# Minibinder variants against an SMI1/KNR4 family protein

Our target is an SMI1/KNR4 family protein from Micromonosporaceae.

Here is its sequence: MDDLTRADLENVLPREGFAPDSYRLHGGIGANECYVLDLGPAGLEVYYSERGMKGSLRVFRTEGEACTYFLELLRRDLTTRRQQ

And here is the 88-residue minibinder we start from: NLDDYNVTQVDIKVKGDTLTNEDARKIVEELIREFGASPIASLSVRREGKLIRFYVTLKDGSFITLKAVKDKNNIFHIVANVYLKKKQ

Structure prediction before any mutation:
Amino acid sequence: MDDLTRADLENVLPREGFAPDSYRLHGGIGANECYVLDLGPAGLEVYYSERGMKGSLRVFRTEGEACTYFLELLRRDLTTRRQQ
Amino acid sequence: NLDDYNVTQVDIKVKGDTLTNEDARKIVEELIREFGASPIASLSVRREGKLIRFYVTLKDGSFITLKAVKDKNNIFHIVANVYLKKKQ
């Protein structure tokens, strides 16, 4: 796919071995100590949710940009992998 | 009170067989020096299989969290999130 979507990530993230509790693709309700992709008033938000706070918040104009960044963010953080 | 903290994420790699509470304290003390932050007030740990989480509170109410996993080469990959209280 040239532009990633959240639907694409729903398939890609489990396939690449990311732990389900390390990310949220559809908003941050109930999220803690995980990366969140959420639609906000100014665009697609990507942040790390901890103690009710949004850490390292970035906002993207397009879903493709947000999803590409989100995937790279998870790939960089080895703590997001499923632990055997 | 929505934006009380400046948040920075730092990636750290440490070679070792184990990652102890003392190891984590030393890492946090180096972060404190780097960021000019307040001294440690408390440190706790949660170990979940191969994932290790440290929760560190600083005396001024700032806090640092560490998440760590060890790779096959005995290198701990540590993601530190540094939450520094904003100056008023």

Every structure and verdict that follows comes from prediction, with no measured affinity behind it.

## 1. K67M

We begin on the binder's fourth strand. Versus the starting design, the K67M variant is probably the weaker binder. Methionine keeps much of lysine's length but drops its charge. Neither design can be placed reliably on the target, so we have no contact to blame. The starting design remains the current lead.

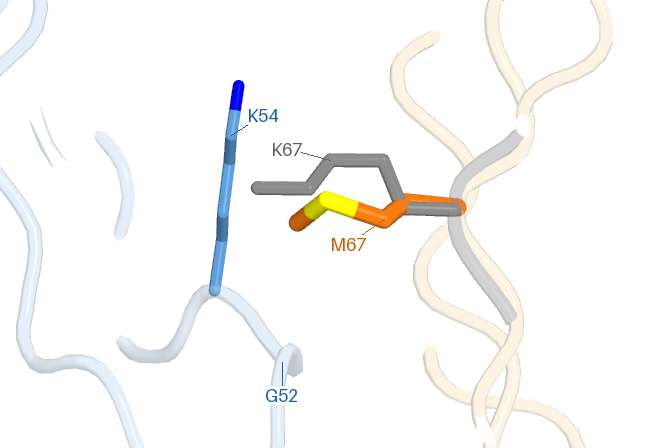
Binder K67M near target G52 and K54, the old binder overlaid on the new pose, with the old side chain gray, the new one orange and target residues blue. The close-ups each come from a single predicted structure, whose polar contacts are dashed; only those that persist from model to model count as bonds in the text.

## 2. Q9I and K50D

If we make Q9I on the first strand and K50D in a loop, the binder is predicted to bind worse. One mutation removes a polar amide and the other reverses a charge. Without a trustworthy complex, we cannot say which matters, and we keep neither.

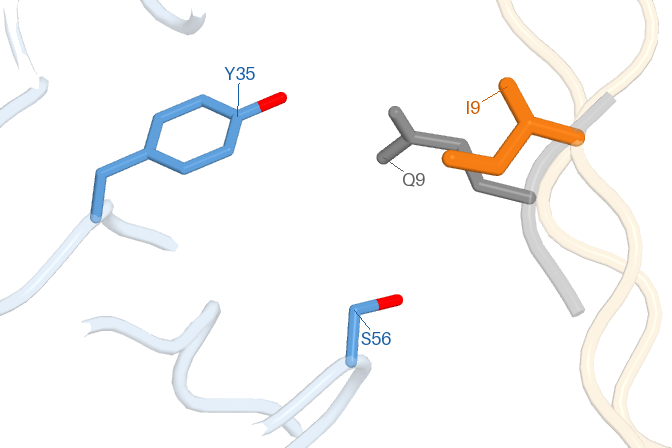
Binder Q9I, with target Y35 and S56.

## 3. K50Q

If K50Q is engineered into that same loop, the target is expected to find the binder an essentially unchanged partner. The binding geometry is still uncertain, but the lysine's positive charge seems dispensable here. We stay with the current lead.

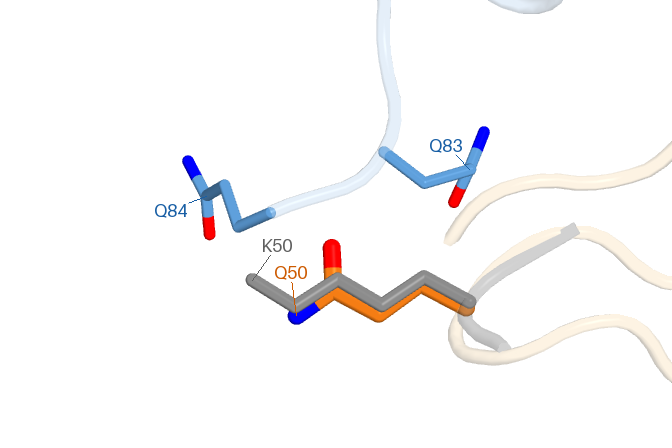
Binder K50Q beside target Q83 and Q84.

## 4. R46P and F63A

Versus the current lead, the variant with R46P on the second strand and F63A on the fourth is probably an equally good binder. You might expect a penalty for putting proline in a strand and removing an aromatic ring. But neither design settles convincingly on the target, so there may be little to lose. Both mutations are set aside.

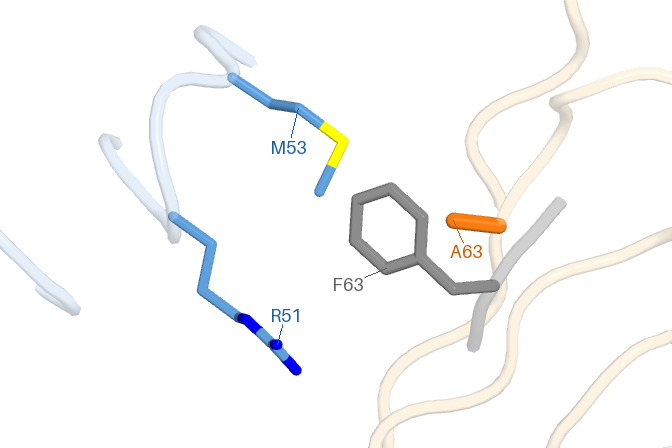
Binder F63A, with target R51 and M53.

## 5. L51H

If L51H is made on the third strand, we expect the binder to bind worse. A hydrophobic side chain gives way to a more polar ring, though with both placements unresolved, contacts cannot explain the result. Leucine stays.

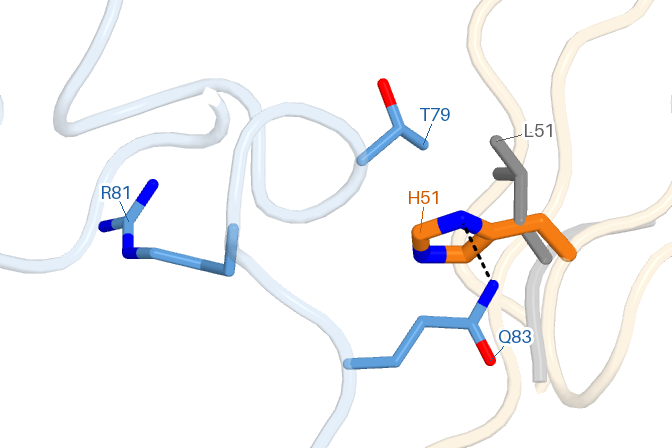
Binder L51H among target T79, R81 and Q83.

## 6. V7I

Put V7I into the first strand, and the target is predicted to find a tighter partner. We now have a credible complex to look at, in which binder I7 rests against target G55. Glycine has no side chain, so isoleucine's extra carbon may help it reach the exposed strand surface. This variant becomes the current lead.

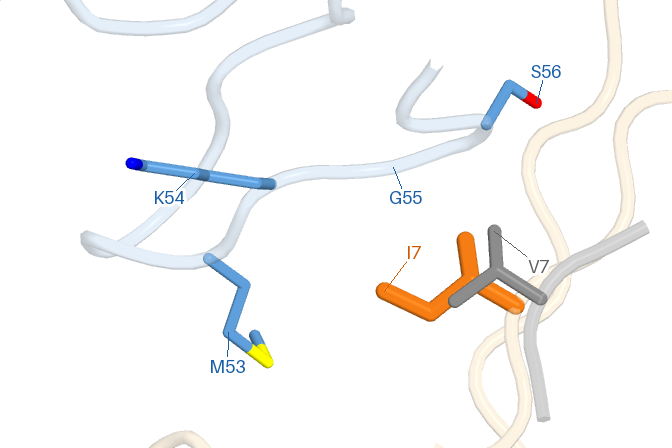
Binder V7I, with target M53, K54, G55 and S56.

## 7. Q9F and T65K

Against the current lead, the variant combining Q9F and T65K is probably a far weaker binder. Beforehand, binder Q9 hydrogen-bonds to target Y35, while binder T65, on the fourth strand, sits against target E50 and hydrogen-bonds to it. Afterward, there is no dependable binding arrangement.

Phenylalanine cannot replace glutamine's hydrogen bond, and lysine, despite complementing the glutamate's charge, may be too long for threonine's place. Either could be responsible, and we drop both.

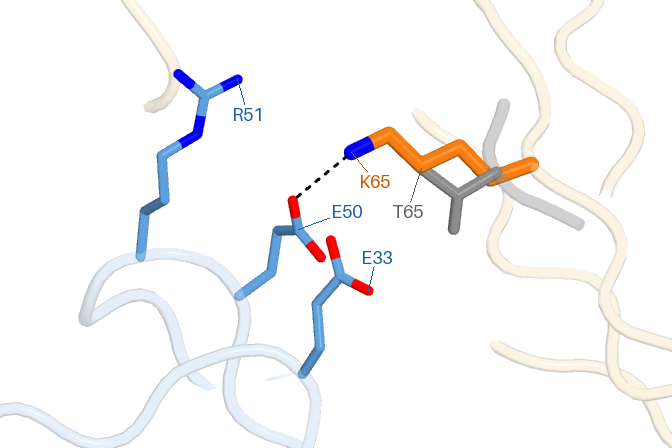
Binder T65K, with target E33, E50 and R51.

## 8. N1S

If we make N1S at the very tip of the chain, the binder is predicted to bind better. Neither asparagine nor serine holds a lasting contact with the target, and neighboring binder L2 actually loses its contact with target M53. So the contacts do not explain this gain. We carry N1S forward with V7I.

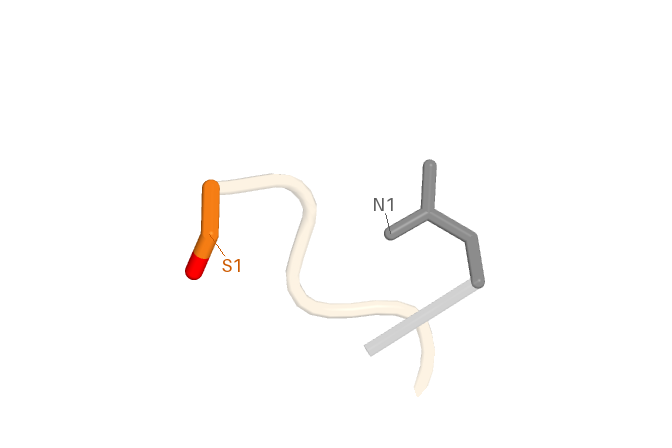
Binder N1S, the old binder overlaid on the new pose, with no target residue near enough to draw.

## 9. Y83H

With Y83H engineered into the fifth strand, the target is expected to find much the same partner. Binder Y83 lies against target E50 and M53 and hydrogen-bonds to that glutamate. Histidine keeps the packing without the bond, which suggests that having a ring here matters more than having the hydroxyl. The current lead retains tyrosine.

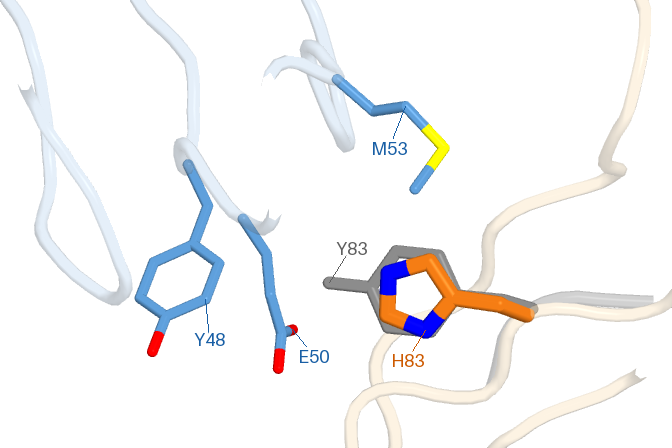
Binder Y83H beside target Y48, E50 and M53.

## 10. T57D

Versus the current lead, the T57D variant is probably the stronger binder by a wide margin. Binder T57, on the third strand, has no consistent partner, whereas aspartate forms a salt bridge with target R51.

Notice that the effects spread. Binder R53 now meets target E33, and binder K67 gains packing against target Y48 and a salt bridge with target D77. A reasonable reading is that the new charge pair helps seat the whole sheet. T57D joins the current lead.

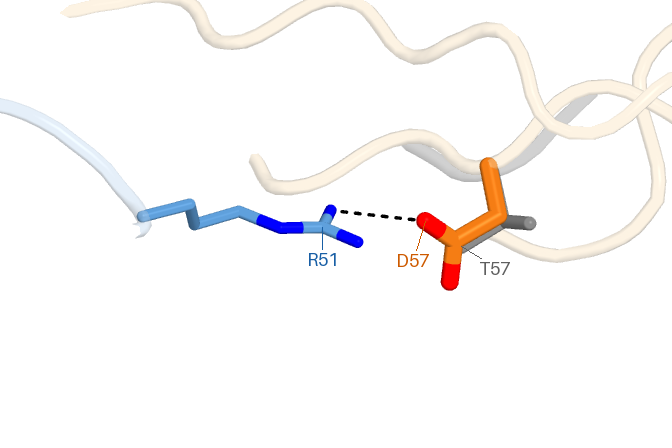
Binder T57D and target R51.

## 11. Y5F

If Y5F is made on the first strand, the binder is predicted to bind about equally well. Both rings lean on target M53. Methionine makes a good neighbor for an aromatic ring, and the hydroxyl apparently adds little. We leave the tyrosine in place.

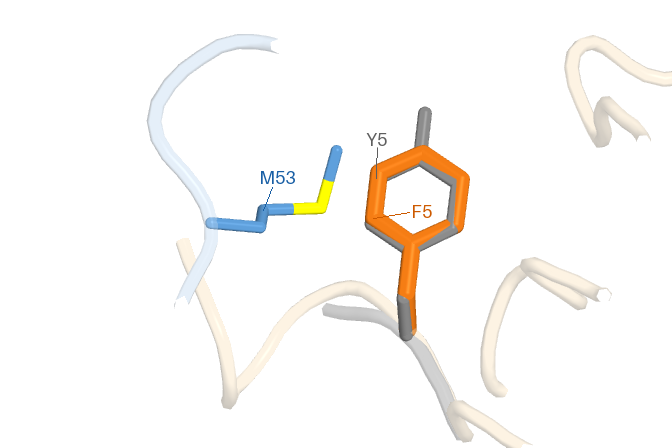
Binder Y5F next to target M53.

## 12. Y55R

Engineer Y55R into the third strand, and the target is expected to find a much looser partner. Binder Y55 presses against target E33 and hydrogen-bonds to it; with arginine, the complex is no longer well defined.

Why would a positive charge fail beside a glutamate? Perhaps the ring provides a shape that flexible arginine cannot, or perhaps the charge is unwelcome so close to binder R53. We keep tyrosine.

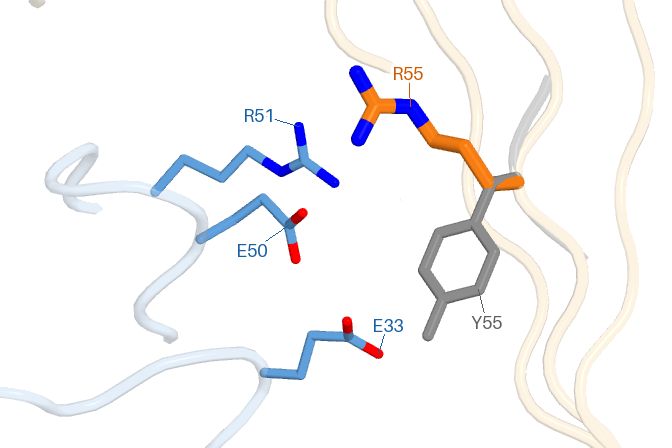
Binder Y55R, with target E33, E50 and R51.

## 13. K67M and Y83N

Compared with the current lead, the variant carrying K67M and Y83N is probably much the weaker binder. Binder K67 has a salt bridge with target D77, touches target Y48 and T79, and hydrogen-bonds to the latter. Binder Y83 engages target E50 and M53. With both replaced, we lose any reliable placement.

Methionine cannot form the salt bridge, and asparagine lacks a ring. K67M alone also hurts in the starting design, which makes it a suspect, but we cannot apportion the loss here. Neither mutation goes forward.

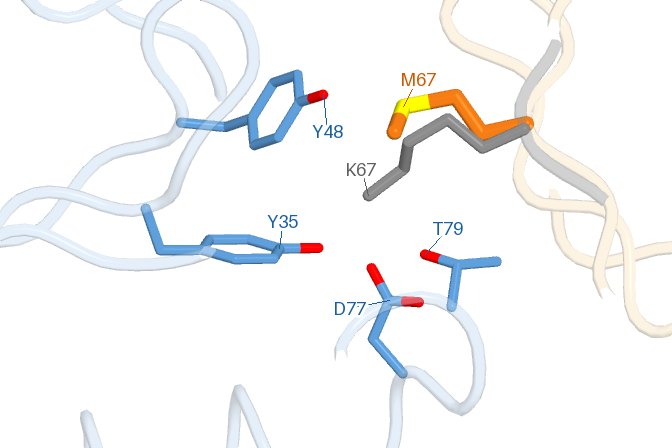
Binder K67M, the variant overlaid on the earlier design's pose, with target Y35, Y48, D77 and T79.

## 14. K50N and N81F

If we make K50N in the loop and N81F on the fifth strand, the binder is predicted to bind worse. Locally, little changes: binder position 50 still just grazes target Q83, and binder position 81 still meets target Y48.

Elsewhere, though, binder R53 loses its packing against target E33, and binder K67 loses both its contact with target Y48 and its salt bridge with target D77. The bulky phenylalanine may be displacing its neighbors, although this pair does not isolate it. The current lead stands.

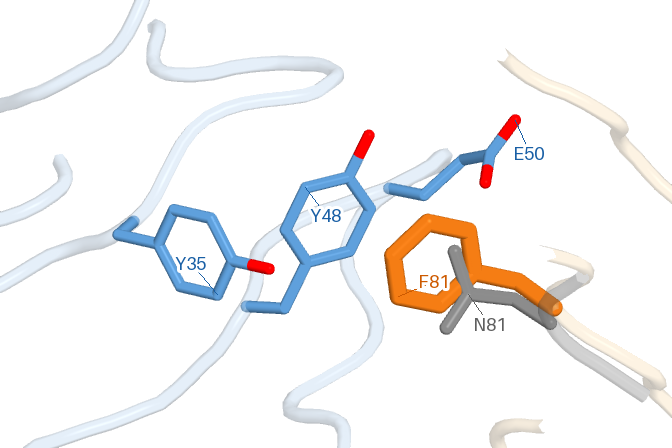
Binder N81F among target Y35, Y48 and E50.

## 15. L2N and K67R

If L2N and K67R are engineered in together, the target is expected to find a tighter partner. In the binder's opening loop, L2 touches target M53 in the current lead. Asparagine keeps that contact, reaches target K54 and hydrogen-bonds to its backbone. At binder position 67, arginine preserves lysine's interactions with target Y48, D77 and T79, and its broader head adds a hydrogen bond to target Y35.

Other hydrogen bonds appear, from binder R53 to target Y48 and from binder N81 to target E50. Meanwhile, binder I7 leaves target G55, and binder N81 leaves target Y48. The richer polar network plausibly outweighs the lost packing. We cannot credit either mutation alone, and both enter the current lead.

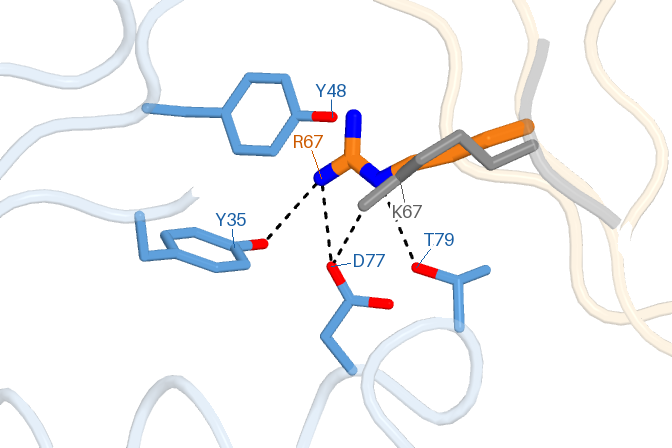
Binder K67R, with target Y35, Y48, D77 and T79.

## 16. K50L

Versus the current lead, the K50L variant is probably just as good a binder. Lysine and leucine both hydrogen-bond to target Q83 through the binder's backbone, which would explain why exchanging these side chains matters so little. We keep lysine.

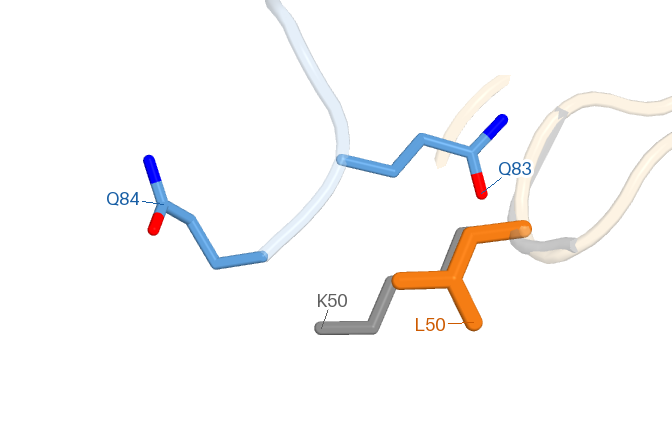
Binder K50L beside target Q83 and Q84.

## 17. R46K

If R46K is made on the second strand, the binder is expected to bind about as well as before. Binder R46 forms a salt bridge with target E33, while lysine finds no persistent partner. That bridge may be expendable because binder R53 and Y55 also engage the same glutamate. Arginine stays.

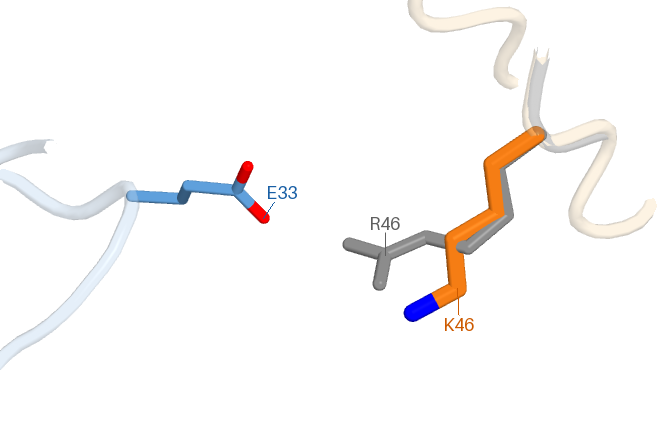
Binder R46K and target E33.

## What this target wants from a binder

Our best design overall is variant 15, which carries N1S, L2N, V7I, T57D and K67R. It is predicted to bind far better than the starting design, through a confidently modelled interface.

Here is its sequence: SNDDYNITQVDIKVKGDTLTNEDARKIVEELIREFGASPIASLSVRREGKLIRFYVDLKDGSFITLRAVKDKNNIFHIVANVYLKKKQ

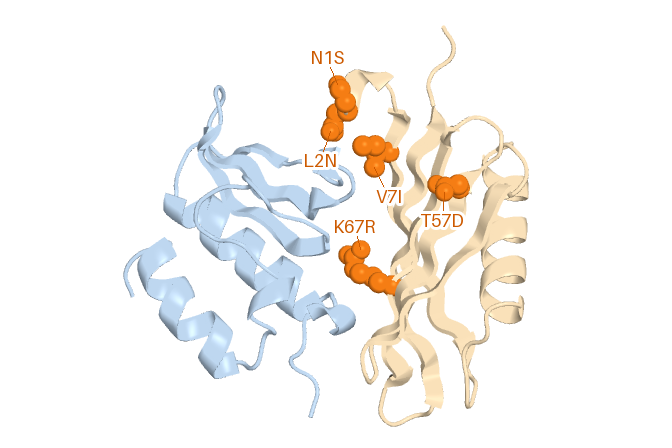
The whole final complex, with the target pale blue, the binder pale orange and side chains that differ from the start as orange spheres.

So what should we take away? The predictions favor a sheet that answers the target's charges in the right places. The clearest case is aspartate at binder position 57, opposite target R51. At binder position 67, they favor a long, positive hydrogen-bond donor facing target D77 and T79, with arginine also reaching target Y35.

They also favor rings: tyrosine at binder position 55 against target E33, tyrosine or histidine at 83 against target E50 and M53, and tyrosine or phenylalanine at 5 against target M53. Compact polar side chains supply further hydrogen bonds, from binder T65 and N81 to target E50, and from binder N2 to the target's backbone. Binder R53 links target E33 and Y48, while binder L51, V69 and H77 cover the helical patch at target L78 and T79, though several of these positions are never varied.

On the binder, S1 and I7 are favored when introduced, yet neither holds a steady contact in the final complex. Position 46 accepts lysine, and position 50 accepts glutamine or leucine.

Finally, the predictions argue against arginine at binder position 55, histidine at 51 and methionine at 67. More tentatively, since the evidence comes from paired mutations, they discourage putting larger side chains in place of binder Q9, T65 and N81. Complementary charge appears to help on this target only where the side chain also fits.